# A nanobody against a bacterial HIRAN domain-containing protein

Target, a HIRAN domain-containing protein from Bacteria: MSHEIIPVSPELLALIGTEGINALGLPKREIFLLDIVVAGTSFCPIVQELYPTLLPDTVLRMVRQPPNEHDENAIAIYYEEHRIGYVPQELNLVISRLMDAGKEFYARVVQVKKIHEWVRISAKLFMIE

Starting nanobody, numbered sequentially rather than by an antibody scheme: EVQLVESGGGLVQPGGSLRLSCAASGFDFKYYEMSWVRQAPGKGLEWVSYIDPLGSITNYADSVKGRFTISRDNSKNTLYLQMNSLRAEDTASYYCARTVGFPGPPSVWGQGTLVTVSS

The two are predicted to dock like this:
């Protein structure tokens, strides 16, 4: 299994081609982009309390953050008011650029597992266009 | 029931220092990101500084970098802002705020404490 291959939806590829979906004033829609494992959950202590409530399809917020020393493209992931982690750095370049251009994104939980001290949260990322 | 109460404001000369405190109650402080925001007379709100729940990530507005230091003591449910090298343009009401990210709108904020920098 290749660890460096990231499957992207055809809709994300179309967005890289710079076309607007709402050009005709049509209703906004949700566009699936890719699957992730939430990064940096160990830096978010609330996750040890929250993880049983993160059921499949739980909606998560995606919040663009100012650059830090490791990731100028940082995108934090929130449940309600709590940061629970980040979009993985290696996946966030295109998404961060689209967020900076005003596009809206969110995530949905797929699965949560606690593996010893690590809470592994997998999620699907969506754009609202 | 959720409360943020600021203190430590006052009159200070240019070049002086003040330390602001914010006492939090009614929520589990150690799990929340916190910010300081300020409002100068006749102006809008300006985000000043941010700190994450562990105190490991901080950020500052360019106008205060190098002069202000945000910190927190989770055992005392208290947020702090150390303000050094104060200038007249730092005159404002300073608010302690519970925020989501930065610079982001507060979800909860206090009544404010007035800082006046004047000769």
């Amino acid at each position: 299994m290749s660890h460096e291959i990231i499957p992207v939806s055809p809709e994300l590829l179309a967005l890289i081609g710079t076309e607007g979906i709402n050009a005709l004033g049509l209703p906004k829609r949700e566009i699936f982009l890719l699957d992730i494992v939430v990064a940096g959950t160990s830096f978010c202590p609330i996750v040890q309390e929250l993880y049983p409530t993160l059921l499949p399809d739980t909606v998560l917020r995606m919040v663009r953050q100012p650059p830090n020393e490791h990731d100028e493209n940082a995108i934090a992931i929130y449940y309600e008011e709590h940061r629970i982690g980040y979009v993985p750095q290696e996946l966030n370049l295109v998404i961060s650029r689209l967020m900076d251009a005003g596009k809206e994104f969110y995530a949905r939980v797929v699965q949560v597992k606690k593996i010893h001290e690590w809470v592994r949260i997998s999620a699907k990322l969506f754009m609202i266009e | 029931e959720v409360q943020l109460v600021e203190s430590g404001g006052g009159l200070v000369q240019p070049g002086g220092s003040l330390r602001l405190s914010c006492a939090a109650s009614g929520f589990d402080f150690k799990y929340y990101e916190m910010s300081w925001v300020r409002q100068a007379p006749g102006k809008g709100l300006e985000w000043v500084s941010y700190i994450d729940p562990l105190g490991s990530i901080t950020n500052y507005a360019d106008s205060v970098k190098g002069r202000f230091t945000i910190s927190r003591d989770n055992s005392k449910n208290t947020l702090y802002l150390q303000m050094n090298s104060l200038r007249a343009e730092d005159t404002a009401s300073y608010y302690c705020a519970r925020t989501v990210g930065f610079p982001g709108p507060p979800s909860v904020w206090g009544q404010g404490t007035l800082v006046t920098v004047s000769s």

All structures and effects on binding described here are computed predictions, not laboratory measurements.

## CDR1 and CDR2

What do Tyr31Trp and Ile57Met do? In CDR1, Tyr31 rests on the target's helical Pro45, Ile46 and Glu49, hydrogen-bonds to Glu49 and makes a backbone hydrogen bond with target His82. In CDR2, Ile57 grazes target Arg83 and Tyr86.

Prediction: The pair is advantageous, and this mutant becomes the parent sequence. Trp31 keeps the packing and backbone bond but loses the Glu49 hydrogen bond, Met57 remains peripheral, and binder Glu33 gains a salt bridge to target Arg83. The broader ring may cover the helix better, though neither replacement is tested alone.

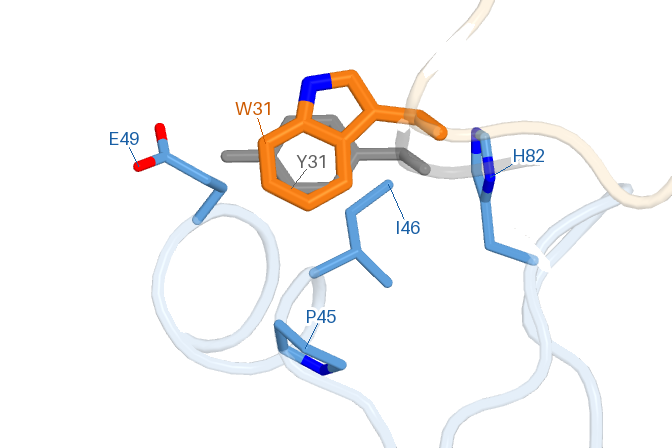
Tyr31Trp beside target Pro45, Ile46, Glu49 and His82, with the old side chain gray, the new one orange and target residues blue. Throughout, dashed lines are the polar contacts of just the one model drawn; some don't hold up in repeat predictions, and the text doesn't count them.

What about Pro53Asp and Leu54Ser in CDR2, with Pro105Glu in CDR3? Leu54 lies against target Pro45, while neither binder proline has a lasting contact.

Prediction: The mutant scores above the parent sequence and takes its place. Asp53 brushes target Arg83, and Ser54 and Glu105 have no stable partner. An acid near the arginine may help, but the contacts do not clearly explain the gain.

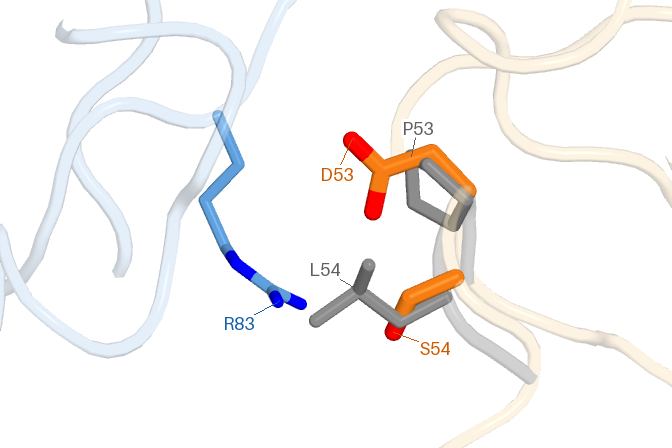
Leu54Ser and Pro53Asp near target Arg83, with the old binder overlaid on the new pose.

## Around target Glu81, His82 and Arg83

How does Tyr32Arg with Asp52Ile fare? Tyr32 in CDR1 sits against target Glu81 and His82, and Asp52 in CDR2 forms a salt bridge with target Arg83.

Prediction: This is severely damaging, and no reliable binding mode emerges. Removing both a packing ring and a charge pair probably costs too much, though their shares cannot be separated.

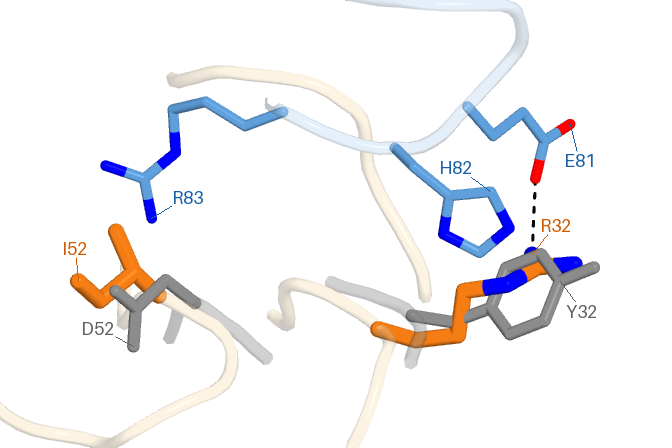
Tyr32Arg and Asp52Ile with target Glu81, His82 and Arg83.

What follows from Tyr32Thr, Glu33Ile and Phe102Leu? Tyr32 covers target Glu81 and His82. Its neighbour Glu33 packs against and hydrogen-bonds to target Tyr78 while pairing with Arg83. In CDR3, Phe102 leans on target Pro66.

Prediction: The mutant scores far below the parent sequence, with no dependable placement on the target. Isoleucine cannot reproduce glutamate's polar bonds, and the smaller residues at 32 and 102 offer less surface; any of these losses could contribute.

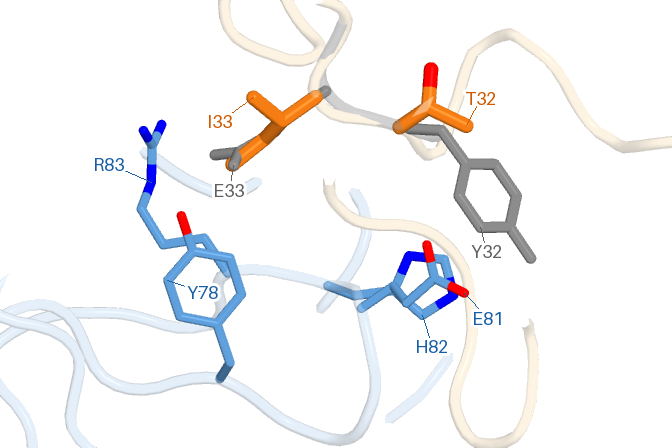
Glu33Ile and Tyr32Thr overlaid on the earlier pose, with target Tyr78, Glu81, His82 and Arg83.

## CDR3 and the loop at target Pro66

What happens with Asn59Tyr and Phe102Asp? Asn59 in CDR2 has no persistent contact, whereas Phe102 rests on target Pro66.

Prediction: Heavy damage results, and the complex is left uncertain. Aspartate is probably a poor substitute for a ring against nonpolar proline, although the added bulk at 59 could also matter.

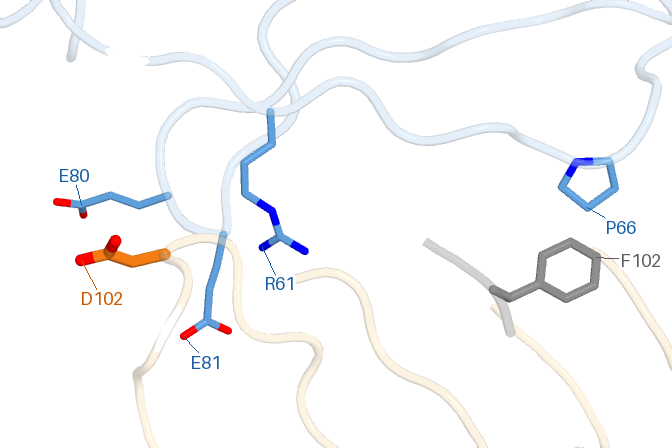
Phe102Asp overlaid on the earlier pose, with target Arg61, Pro66, Glu80 and Glu81.

And Phe102Trp with Pro103Arg? Phe102 supplies the contact with target Pro66, while Pro103 has no regular partner in the parent sequence.

Prediction: These replacements are advantageous together and are carried forward. Trp102 still lies on Pro66, Arg103 finds no steady contact, and binder Gly101 loses its backbone hydrogen bond to target Tyr78. Proline packs well against aromatic faces, so the larger ring is a plausible source of the gain, as is altered loop flexibility.

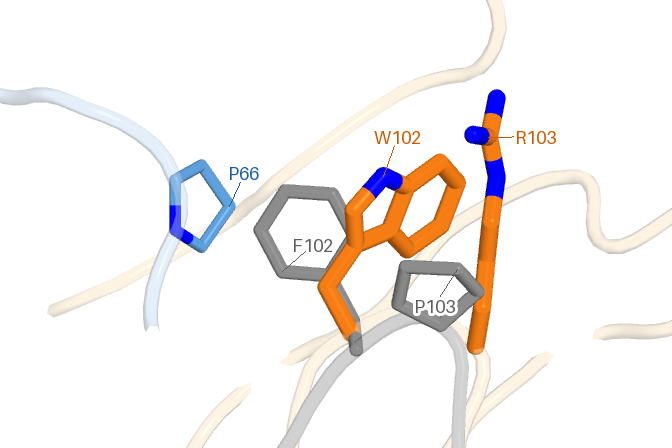
Phe102Trp and Pro103Arg beside target Pro66.

## The strands bearing target Arg61, Tyr78 and Arg83

What is the effect of Glu33Arg, Asp52Gly and Asn59Ser? Glu33 and Asp52 both pair with target Arg83, Glu33 also engages target Tyr78, and Asn59 skims target Pro66.

Prediction: The score falls far below that of the parent sequence, and no convincing complex forms. Both acidic partners of Arg83 disappear and a positive charge takes the place of one, likely turning attraction into repulsion.

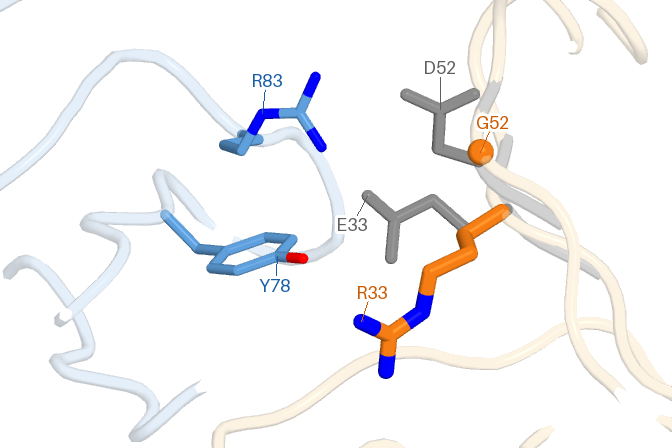
Glu33Arg and Asp52Gly overlaid on the earlier pose, with target Tyr78 and Arg83.

How do Arg98Lys and Val100Thr perform in CDR3? Arg98 makes a salt bridge with target Glu81, and Val100 nestles against target Arg61, Tyr78 and Glu81.

Prediction: The pair is strongly damaging. Lys98 keeps the salt bridge, and Thr100 hydrogen-bonds to Arg61 while packing on Tyr78 and Glu81. Binder Gly101 regains its backbone bond to Tyr78, but binder Ser107 loses its hydrogen bond to Glu81. These contacts hardly explain so large a drop; arginine's geometry or valine's nonpolar surface may matter.

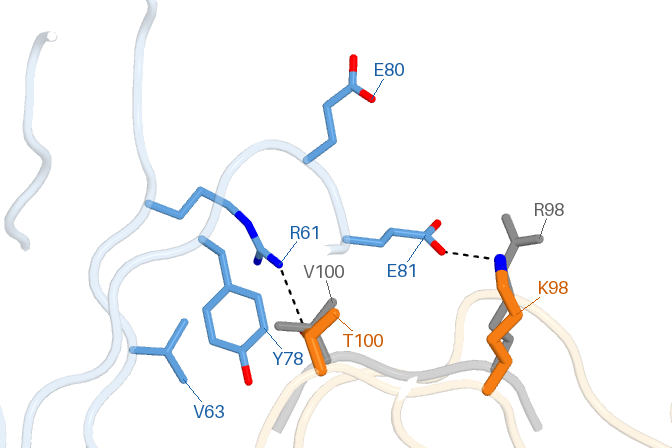
Val100Thr and Arg98Lys among target Arg61, Val63, Tyr78, Glu80 and Glu81.

What comes of Tyr32Asn with Met57Phe? Tyr32 lies on target Glu81 and His82, while Met57 lightly touches target Gln65, Arg83 and Tyr86.

Prediction: This mutant scores much lower than the parent sequence and cannot be placed with confidence. Every mutant so far that removes the ring at 32 shares this result, suggesting its packing matters, although a rigid Phe57 might also fit poorly.

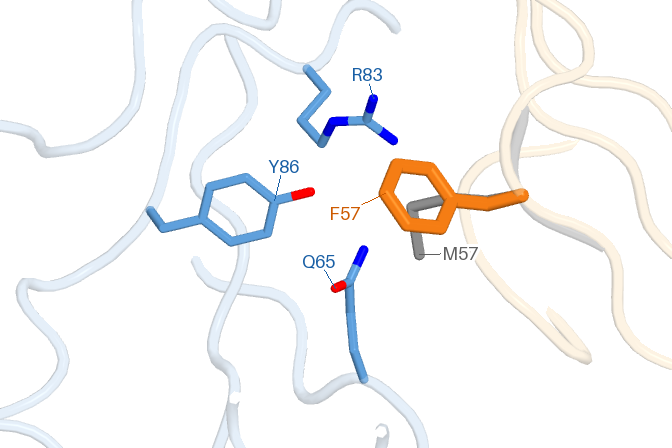
Met57Phe overlaid on the earlier pose, with target Gln65, Arg83 and Tyr86.

What if Trp31Tyr accompanies Val100Glu? Trp31 covers target Pro45 and Ile46 and bonds through the backbone to His82. Val100 sits against target Arg61, Tyr78 and Glu81.

Prediction: The damage is severe, leaving no trustworthy pose. Tyr31 already supports a complex in the starting nanobody, so Glu100 is the likelier cause: it brings a negative charge to a packing site beside target Glu81.

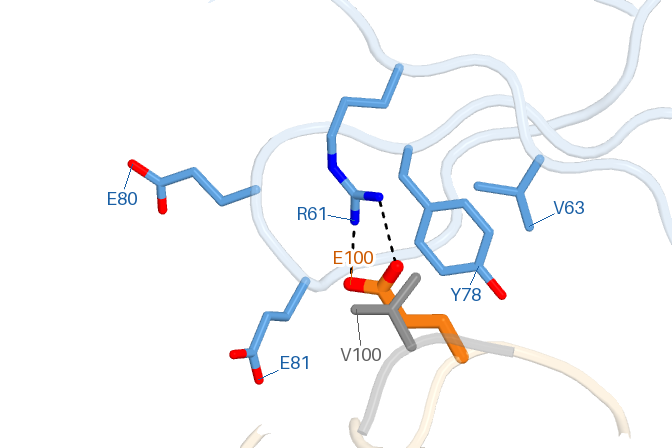
Val100Glu with target Arg61, Val63, Tyr78, Glu80 and Glu81.

## Contacts across the three CDRs

Where do Arg98Asn and Trp102Leu lead? Arg98 pairs with target Glu81, and Trp102 lies against target Pro66.

Prediction: They put the mutant far below the parent sequence, without a well-defined binding mode. Short, neutral asparagine cannot form the salt bridge, and leucine lacks an aromatic face, so both sites are probably weakened.

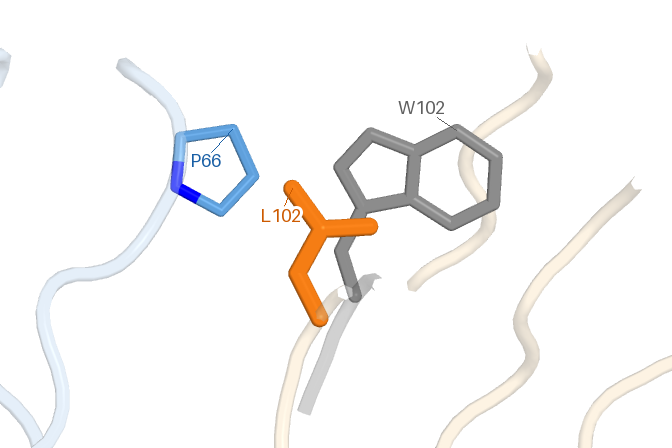
Trp102Leu next to target Pro66.

What results from Trp31Phe, Tyr50Gly and Asp53Leu? Trp31 contacts target Pro45, Ile46 and His82. In CDR2, Tyr50 grazes target Tyr78 and Arg83, and Asp53 just reaches Arg83.

Prediction: The combination is highly damaging, and its placement is unresolved. Glycine at 50 may remove support within the nanobody itself, while the other replacements shrink a ring and remove an acid near Arg83. No single cause stands out.

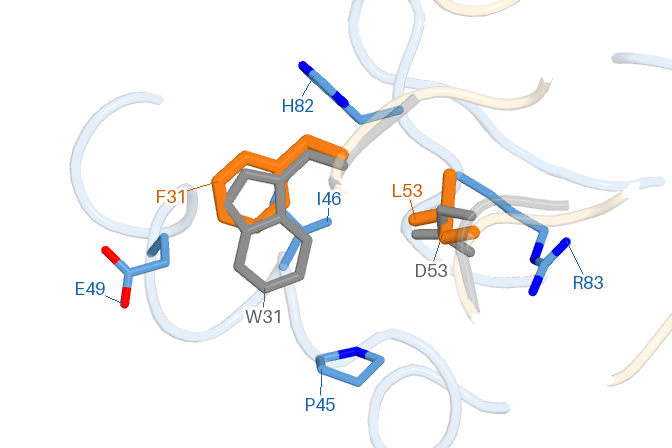
Trp31Phe and Asp53Leu overlaid on the earlier pose, with target Pro45, Ile46, Glu49, His82 and Arg83.

How does the nanobody respond to Asp52Ile, Met57Arg and Ser107Thr? Asp52 pairs with target Arg83, Met57 brushes target Gln65, Arg83 and Tyr86, and Ser107 in CDR3 hydrogen-bonds to target Glu81.

Prediction: It scores below the parent sequence, though not drastically. Ile52 only grazes Arg83, and Arg57 hydrogen-bonds to Tyr86 but brings a like charge close to Arg83. Thr107 keeps the Glu81 bond and adds packing. Poorer charge matching likely explains the decline. Since a pose survives here, Asp52Ile alone probably does not explain the earlier collapse with Tyr32Arg.

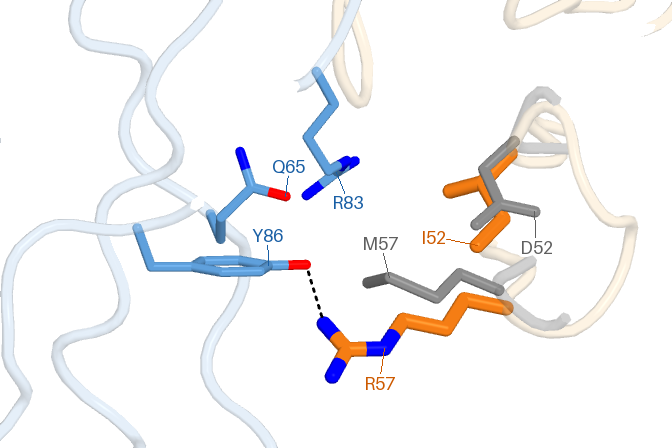
Met57Arg and Asp52Ile near target Gln65, Arg83 and Tyr86.

What do Asp53Tyr, Arg98Ser and Val100Ala bring? Asp53 sits at the edge of target Arg83, Arg98 pairs with target Glu81, and Val100 packs against target Arg61, Tyr78 and Glu81.

Prediction: A steep drop follows, with no credible complex. Shortening both CDR3 residues probably strips charge pairing and packing from Glu81 at once, and the effect of Tyr53 cannot be distinguished.

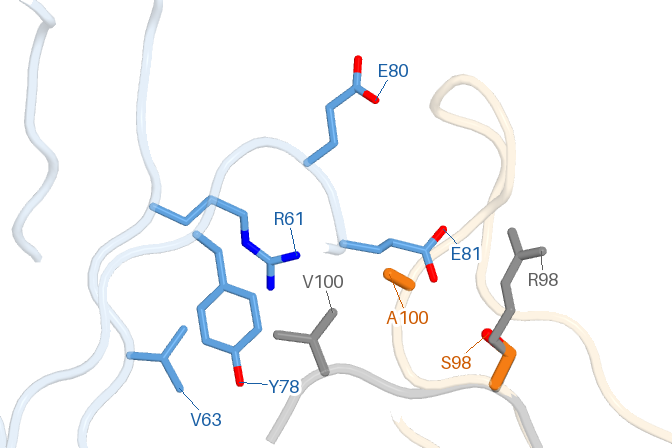
Val100Ala and Arg98Ser overlaid on the earlier pose, with target Arg61, Val63, Tyr78, Glu80 and Glu81.

What about Tyr32Phe, Asp52Glu and Trp102Asp? The existing residues contact target Glu81 and His82, Arg83, and Pro66, respectively.

Prediction: The mutant scores far below the parent sequence. Yet Phe32 retains its packing, Glu52 keeps the salt bridge and packs on Arg83, and Asp102 still meets Pro66. The contacts alone do not account for the drop, but exchanging a broad ring for a small acid is the most likely cause.

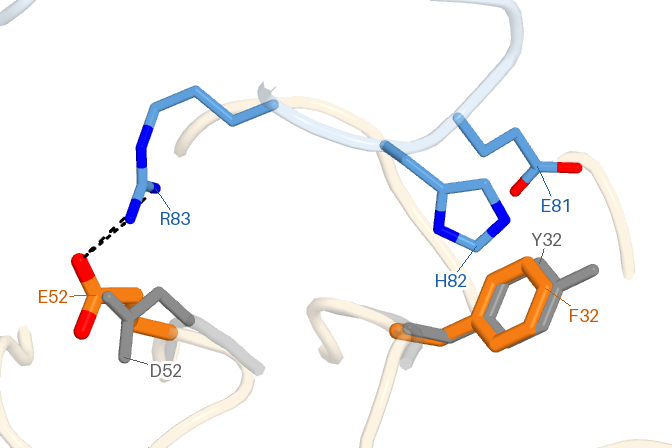
Tyr32Phe and Asp52Glu with target Glu81, His82 and Arg83.

## What the target wants from a binder

The best design carries Tyr31Trp, Pro53Asp, Leu54Ser, Ile57Met, Phe102Trp, Pro103Arg and Pro105Glu. It scores far above the starting nanobody, and its interface is predicted with confidence.

Final sequence: EVQLVESGGGLVQPGGSLRLSCAASGFDFKWYEMSWVRQAPGKGLEWVSYIDDSGSMTNYADSVKGRFTISRDNSKNTLYLQMNSLRAEDTASYYCARTVGWRGEPSVWGQGTLVTVSS

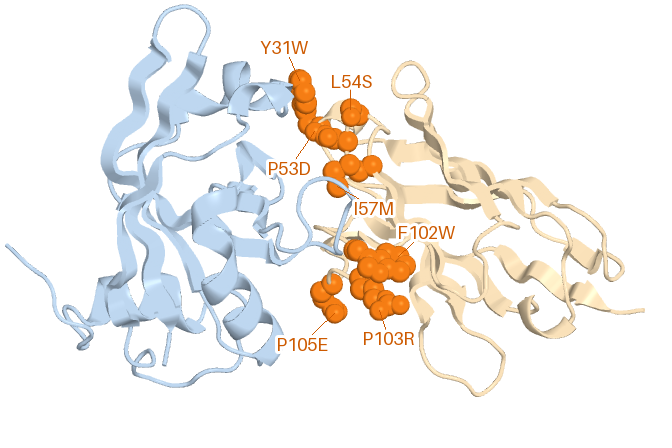
The whole final complex, with the target pale blue, the binder pale orange and side chains that differ from the start as orange spheres.

The predictions favor aromatic residues at three binder positions: Trp31 on target Pro45 and Ile46, Tyr32 on Glu81 and His82, and Trp102 on Pro66. They also favor matched charges, with binder Glu33 and Asp52 facing target Arg83, and binder Arg98 facing target Glu81, supported by a hydrogen bond from Ser107. Glu33 also engages target Tyr78, against which the compact, nonpolar Val100 packs.

Because replacements always come in groups, each individual preference is an inference. The patterns to avoid are losing the rings at 32 or 102, removing acids or adding positive charge near target Arg83, and making position 100 smaller, polar or charged. Even the conservative pairing of Lys98 with Thr100 is predicted to be strongly damaging.